# Mutating a minibinder against a Limosilactobacillus head-tail connector protein

The target is a head-tail connector protein from Limosilactobacillus.

Target sequence: MKEGLEMATIDEDLASFKAALVLDYITDDDSQLIKGYITTAQSYVQNAVDPAADLTKYPQYRFAYLMLAESWYLNRDVDMEKTPYQVLSCIQQLRGFIGVKP

Starting binder sequence: SKINKLFKKIDKLKKKIGKEFEKAKPSEYKKVGKKLFKEIRKLTKEVEKLDPYDPRVFTAQFNLFELREKILRQINN

Predicted structure:
């Protein structure tokens, strides 16, 4: 159930992930794996920016965690430790957004 | 330049998305979306070959993400 806000659900995130990689037919096991990557990527980006800040209002947050999850999924067998430069750029932008306070 | 050419392709795709959904019946939206997602991925791969440190490359990637999200909203109502 949505809370009536602009927050994406995990199912919406999965749909966006599948659209990004043009994944038409995946198993239930693959769907659960992908959801795990998405949830973990959300936490990674959140903690890299500020564990306490509300990032859900910034489209750069969702762009970043989806891109990170996609990268982890595509490289899951060989090379999972490289963070795409665009994700790092989003983290810096988000830190700027929340750090600009009186 | 290659990035300017890609922005023109992205702009053309944005207009194409609008036209395709205007003429499609709701029952066709998922089929139209599948075709358009392939076009977005093709451009995304082209942008990914460019210098990742160029802020215009980041902007192009973000615009393509926004187009994907627009299509999903159209399909899912």
């Amino acid at each position: 159930m949505k809370e009536g806000l602009e927050m994406a659900t995990i199912d919406e995130d999965l749909a966006s992930f599948k659209a990004a990689l043009v994944l038409d037919y995946i198993t239930d096991d693959d769907s659960q794996l992908i959801k795990g990557y998405i949830t973990t990527a959300q936490s990674y980006v959140q903690n890299a920016v500020d564990p306490a800040a509300d990032l859900t209002k910034y489209p750069q947050y969702r762009f970043a965690y989806l891109m990170l999850a996609e990268s982890w999924y595509l490289n899951r067998d060989v090379d999972m430790e490289k963070t795409p430069y665009q994700v790092l750029s989003c983290i810096q932008q988000l830190r700027g957004f929340i750090g600009v306070k009186p | 330049s290659k990035i300017n050419k890609l922005f023109k392709k992205i702009d053309k795709l944005k207009k194409k998305i609008g036209k395709e959904f205007e003429k499609a019946k709701p029952s066709e939206y998922k089929k139209v979306g599948k075709k358009l997602f392939k076009e977005i991925r093709k451009l995304t791969k082209e942008v990914e070959k460019l210098d990742p440190y160029d802020p215009r490359v980041f902007t192009a990637q973000f615009n393509l993400f926004e187009l994907r999200e627009k299509i999903l909203r159209q399909i899912n109502n």

Every structure and outcome here comes from computational prediction, and none is measured.

## Step 1: K38S and R41W

With K38S and R41W in its second helix, the binder ranks worse than the parent, the starting design. Serine is too short to keep more than a trace of the lysine's contact with target V22. Tryptophan still covers target L21 and V22 but loses the arginine's hydrogen bond to the target A20 backbone. In helix 3, binder R68 also loses its hydrogen bonds to target S16 and its salt bridge with target E70. Both mutations are dropped.

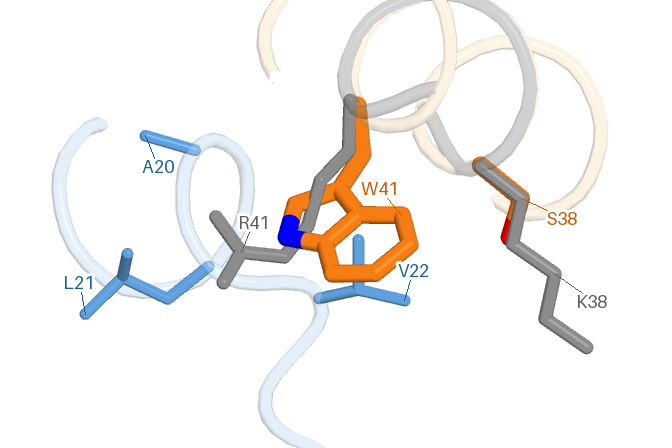
R41W and K38S beside target A20, L21 and V22, with old side chains in gray, new ones in orange and target residues in blue. Here and below, any dashes link polar atoms that lie close in one sampled model; the description keeps to bonds found in a majority of the models.

## Step 2: R41Y and L72Q

The pair R41Y and L72Q is predicted to be deleterious. Tyrosine, like tryptophan, keeps target L21 and V22 but gives up the backbone hydrogen bond. In helix 3, L72 lies across target A15, S16 and A19, whereas the polar glutamine reaches only A15. Binder R68 again loses its polar links, so the cost may be spread over several positions.

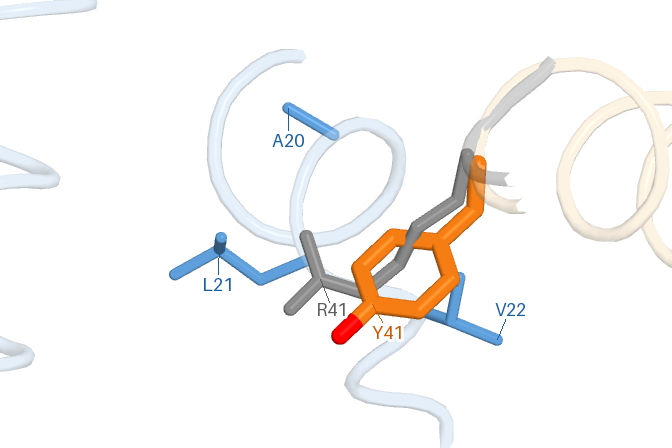
R41Y next to target A20, L21 and V22.

## Step 3: R41Q and E69A

Computed binding goes down sharply with R41Q and E69A. No reliable complex is predicted, so only the parent's contacts can guide us. There, E69 in helix 3 hydrogen-bonds to target S16 and forms a salt bridge with target R62, and alanine can do neither. Glutamine also shortens and neutralizes position 41, which may contribute.

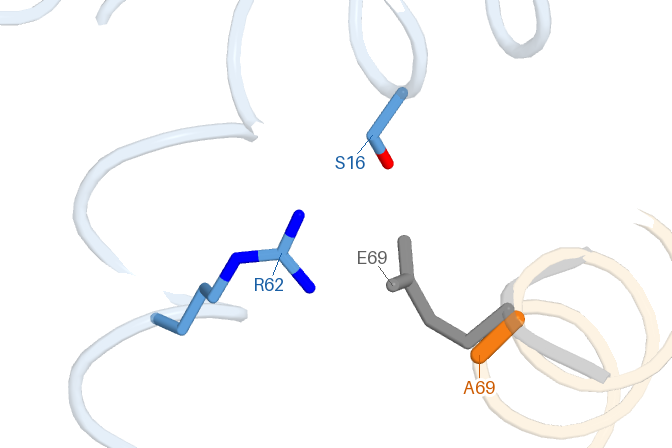
E69A near target S16 and R62, with the variant overlaid on the parent's pose.

## Step 4: F37Y and E69I

Combining F37Y with E69I ranks far lower, and the binder's placement is uncertain. In the parent, F37 in helix 2 rests against target A19, a small nonpolar residue with little to offer an added hydroxyl. Isoleucine removes the charge facing target R62, plausibly the larger loss, though the two effects cannot be separated.

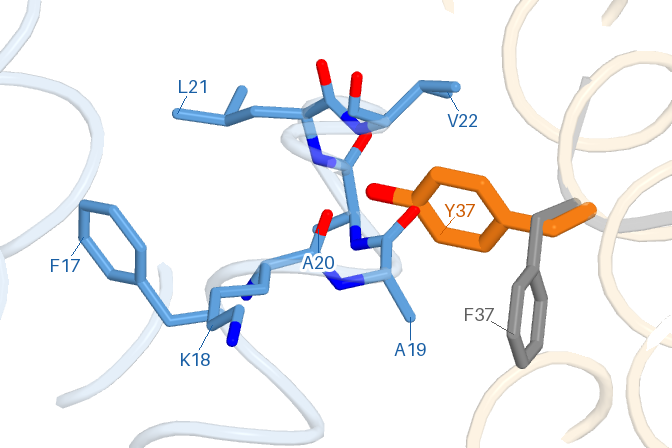
F37Y superimposed on the parent's pose, beside target residues F17 through V22.

## Step 5: K30E and K38R

The helix 2 mutations K30E and K38R are predicted to be beneficial. Arginine keeps the lysine's contact with target V22 and adds a salt bridge to target D24, a pairing that suits its long reach and broad charged tip. Position 30 has no consistent target contact before or after. The salt bridge is the likelier explanation, although K38R is not tested alone. Both mutations carry forward into the new parent.

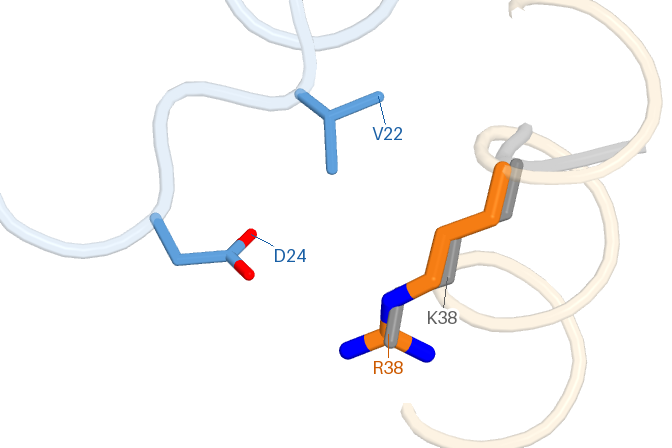
K38R alongside target V22 and D24.

## Step 6: R38N and F65Q

R38N together with F65Q ranks much worse than the new parent. Asparagine still touches target V22 but, being short and neutral, forfeits the salt bridge to target D24. In helix 3, glutamine stays against target F63, probably a poorer partner for that ring than phenylalanine is. Binder F58 also loses target S89, and binder R68 its hydrogen bonds to target S16. The parent is kept.

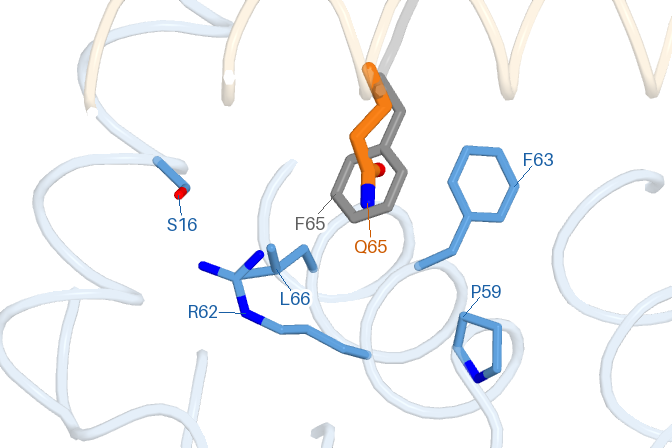
F65Q among target S16, P59, R62, F63 and L66.

## Step 7: F37M and E69P

F37M and E69P are predicted to be strongly deleterious, leaving no trustworthy model of the complex. Methionine replaces the rigid ring over target A19 with a flexible chain. Proline cannot reproduce the glutamate's bonds to target S16 and R62, and because it lacks a backbone amide hydrogen, it may also distort helix 3.

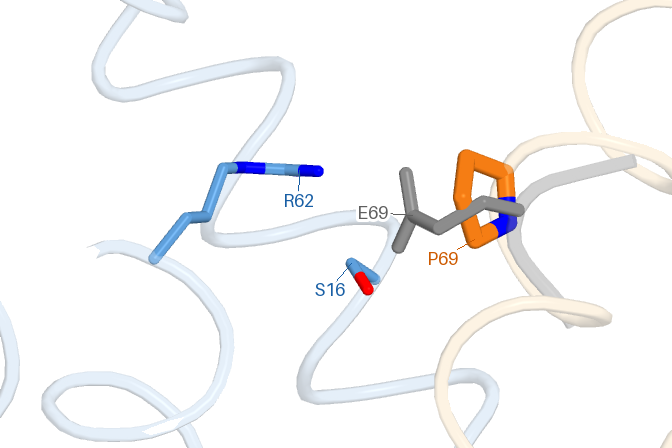
E69P placed on the parent's pose, near target S16 and R62.

## Step 8: K34N and R68E

With K34N and R68E, computed binding goes down steeply, and the binder finds no dependable position. In the parent, K34 in helix 2 only grazes target D24. R68 does much more: it hydrogen-bonds to target S16, including its backbone, lies over target A19 and A20, and pairs with target E70. Glutamate would turn that attraction into repulsion, making R68E the likelier cause.

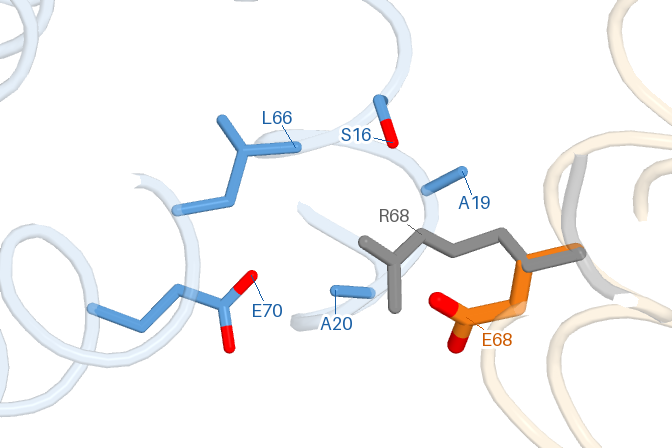
R68E overlaid on the parent's pose, with target S16, A19, A20, L66 and E70.

## Step 9: Y53D and L72F

The variant carrying Y53D and L72F ranks far lower. Y53, in the loop before helix 3, leans on target Y85, and the short aspartate loses that contact. Phenylalanine meets the same target residues as L72, but its bulk may shift the binder. Some nonpolar contacts appear elsewhere, while the salt bridge from binder R38 to target D24 and the hydrogen bond from binder Q61 to target Q86 disappear.

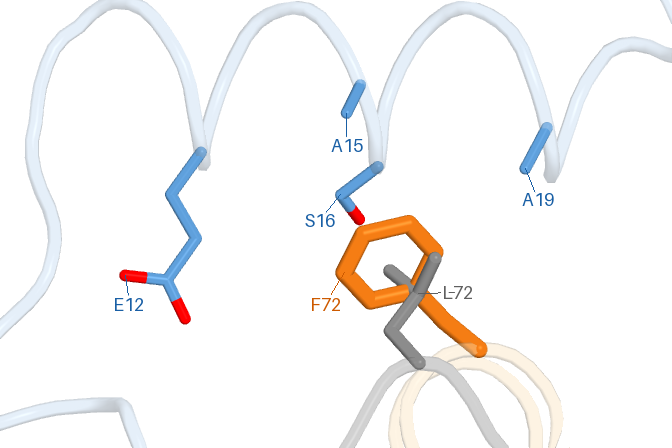
L72F beside target E12, A15, S16 and A19.

## Step 10: R68W and E69L

Introducing R68W and E69L is predicted to be highly deleterious, and no credible bound arrangement emerges. The parent's adjacent charges complement target E70 and R62, and both side chains hydrogen-bond to target S16. Two hydrophobic replacements would leave the target's charges without these partners, a loss that extra nonpolar surface seems unable to repay.

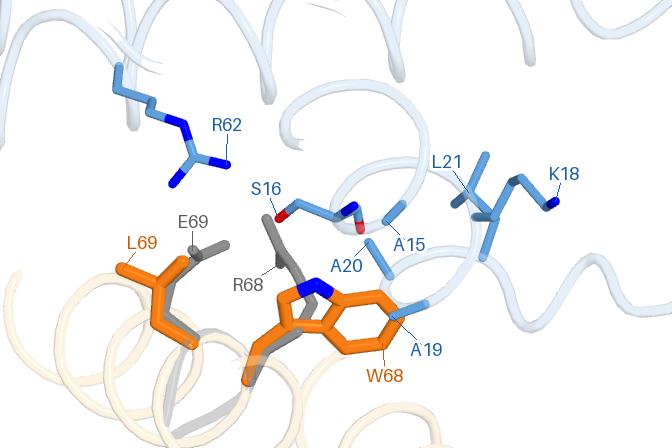
R68W and E69L mapped onto the parent's pose, near target S16, A19, A20 and R62.

## Step 11: R38F and E69T

R38F plus E69T ranks lower than the parent. Phenylalanine cannot pair with target D24 and only brushes target V22. Threonine makes marginal contact with target R62, with neither the salt bridge nor the hydrogen bond to target S16. The drop is smaller than for the earlier variants at position 69, and the contacts do not explain why.

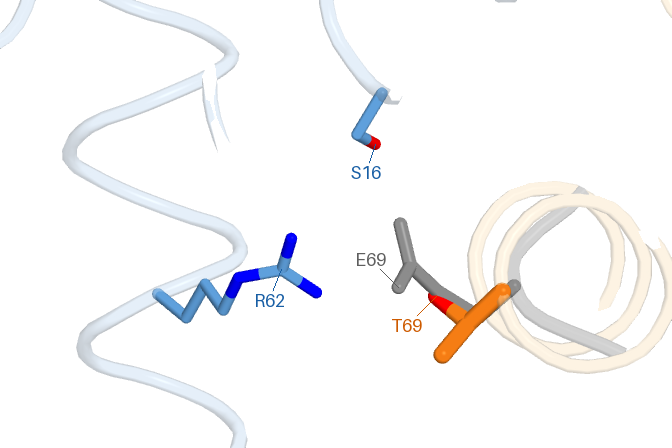
E69T near target S16 and R62.

## Step 12: F58I and E69Y

Computed binding goes down a long way with F58I and E69Y. At the start of helix 3, F58 nestles among target F63, Q86, S89 and C90, while the smaller isoleucine touches only target Y85. Tyrosine makes many contacts, including hydrogen bonds to target D13 and S16, and binder E66 takes over the salt bridge with target R62. These gains apparently fail to offset the vacated site and other losses, including the bridge from binder R38 to target D24.

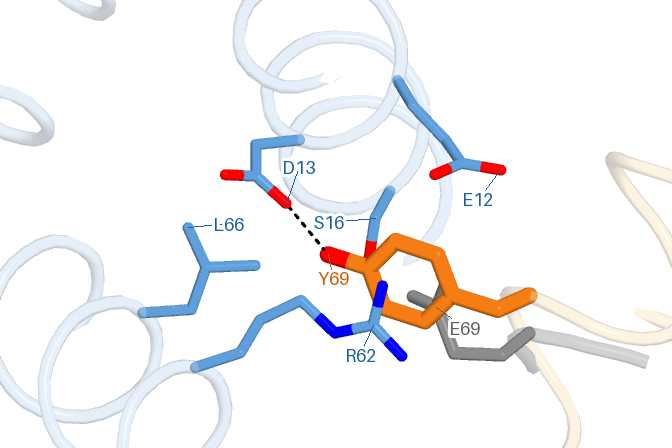
E69Y with target E12, D13, S16, R62 and L66.

## Step 13: R41K and R68P

The binder ranks far worse with R41K and R68P, and its docking is unresolved. Lysine preserves the charge of R41, which lies along target L21 and V22 in the parent. Proline is the more drastic change: it cannot supply the arginine's bonds to target S16 and E70, and it is likely to strain helix 3.

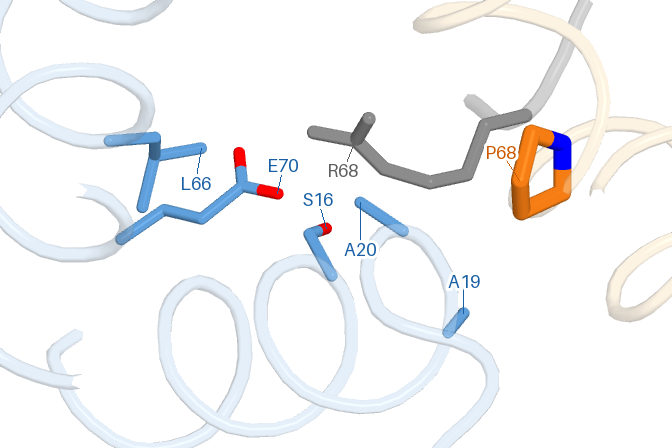
R68P near target S16, A19, A20, L66 and E70.

## Step 14: K34E and F58Y

K34E with F58Y is predicted to be roughly neutral. Glutamate gives up the lysine's faint contact with target D24. Tyrosine keeps the ring against target F63, Q86 and C90, loses target S89 and gains a hydrogen bond to target Q93. The backbone of binder P52 also bonds to target Q86. The site seems to accept either ring, but with no clear gain the parent stays.

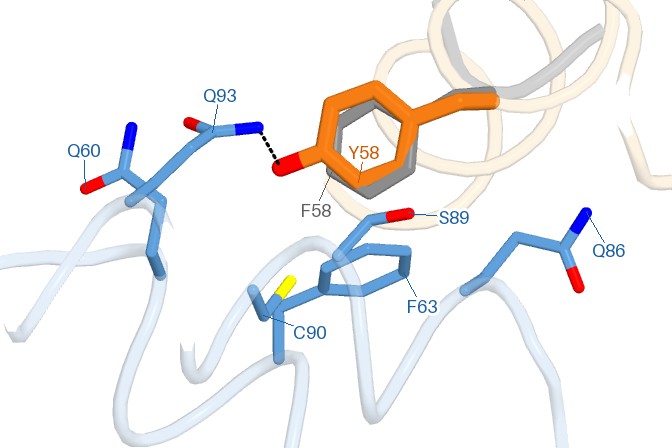
F58Y surrounded by target Q60, F63, Q86, S89, C90 and Q93.

## Step 15: F37N and Y53E

F37N and Y53E send computed binding down heavily. Asparagine stays on target A19 and hydrogen-bonds to its backbone, and glutamate still touches target Y85. However, binder R38 loses its salt bridge to target D24, and binder R68 its hydrogen bonds to target S16. The two aromatic rings may help seat the binder in a way these replacements do not.

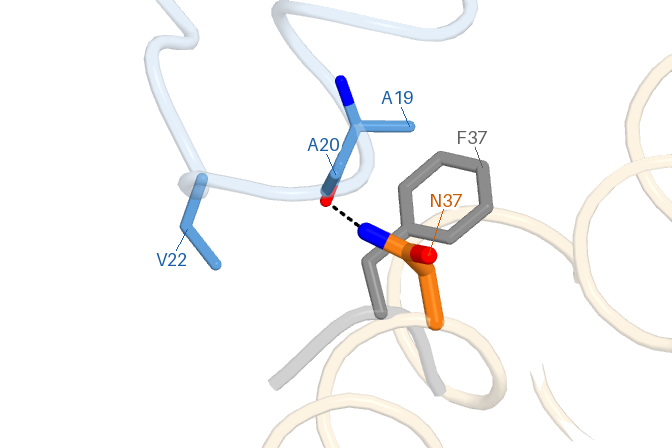
F37N next to target A19, A20 and V22.

## Step 16: F62L and E69S

The helix 3 pair F62L and E69S ranks much lower and yields no convincing complex. In the parent, binder F62 sits against target P59 and F63, both good partners for a flat ring, and leucine offers them less surface. Serine is polar but lacks the length and charge to pair with target R62. Either change could account for the drop.

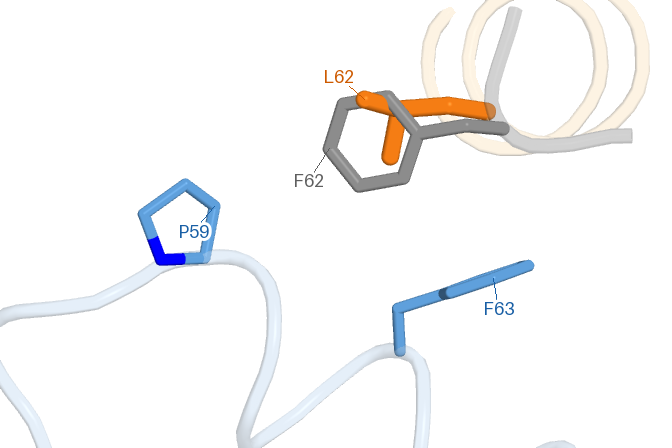
F62L beside target P59 and F63.

## Step 17: R41K and P52A

Paired with P52A, R41K is predicted to be deleterious. Lysine keeps target V22 and hydrogen-bonds to the target L21 backbone. Alanine touches target Y85 as proline does, though it may loosen the binder's loop. Binder R68 loses its bonds to target S16 and E70. Since R41K here permits a defined complex, R68P is probably the main problem in step 13.

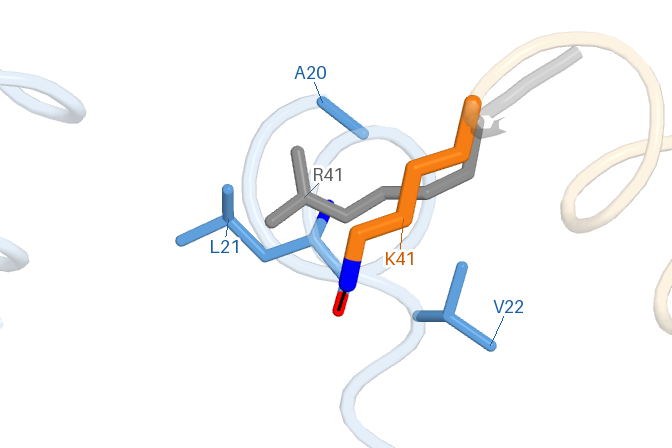
R41K beside target A20, L21 and V22.

## Step 18: Y53K and Q61H

With Y53K and Q61H, the design ranks far better than the parent. Lysine keeps the contact with target Y85, presumably through its long aliphatic stem. In helix 3, histidine gives up the glutamine's hydrogen bond to target Q86 but stays against that residue and also reaches target F63 and M67. The binder P52 backbone now bonds to target Q86, and binder F58 gains target Q93. A ring filling this partly hydrophobic patch could explain the gain, though neither mutation is isolated. Both are kept.

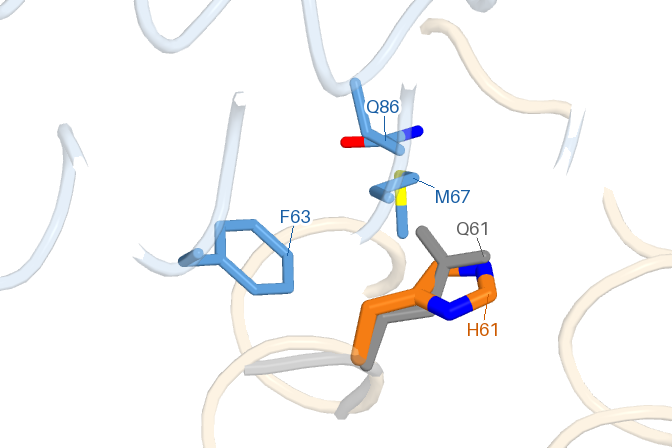
Q61H with target F63, M67 and Q86.

## The final design

The best design carries K30E, K38R, Y53K and Q61H. It ranks far higher than the start, and its interface is predicted with confidence.

Final binder sequence: SKINKLFKKIDKLKKKIGKEFEKAKPSEYEKVGKKLFREIRKLTKEVEKLDPKDPRVFTAHFNLFELREKILRQINN

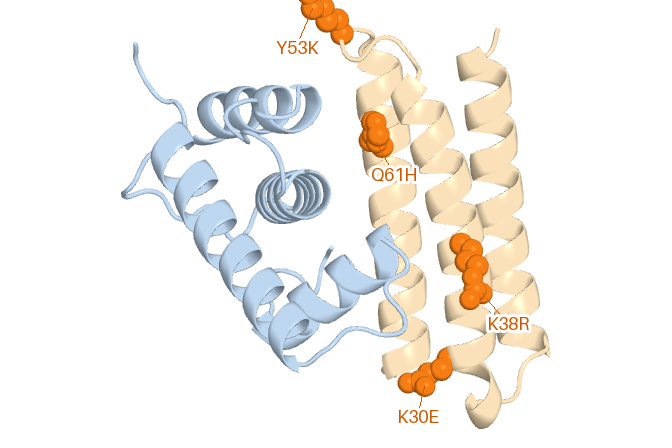
The final complex, with the target in pale blue, the binder in pale orange and side chains that differ from the start as orange spheres.

## What this target wants from a binder

Because the mutations come in pairs, preferences at single positions are inferences. The predictions most consistently favor binder R68 and E69, which complement target E70 and R62 and hydrogen-bond to target S16. Every variant that replaces either ranks lower, usually by a wide margin.

Around target F63, the predictions favor rings: phenylalanine or tyrosine at binder position 58, histidine at 61, and phenylalanine at 62 and 65. Near target A19, they favor the nonpolar F37 and L72. Along the target's L21 to D24 stretch, they favor arginine at binder positions 38 and 41, with R38 reaching the aspartate. Beside target Y85, they favor proline at 52 and accept tyrosine or lysine at 53.

The changes to avoid, by these predictions, are acidic residues at binder position 53, prolines or charge loss at 68 and 69, and aromatic replacements for the interface arginines. A new hydrogen bond is not enough to justify a mutation when established contacts are lost elsewhere.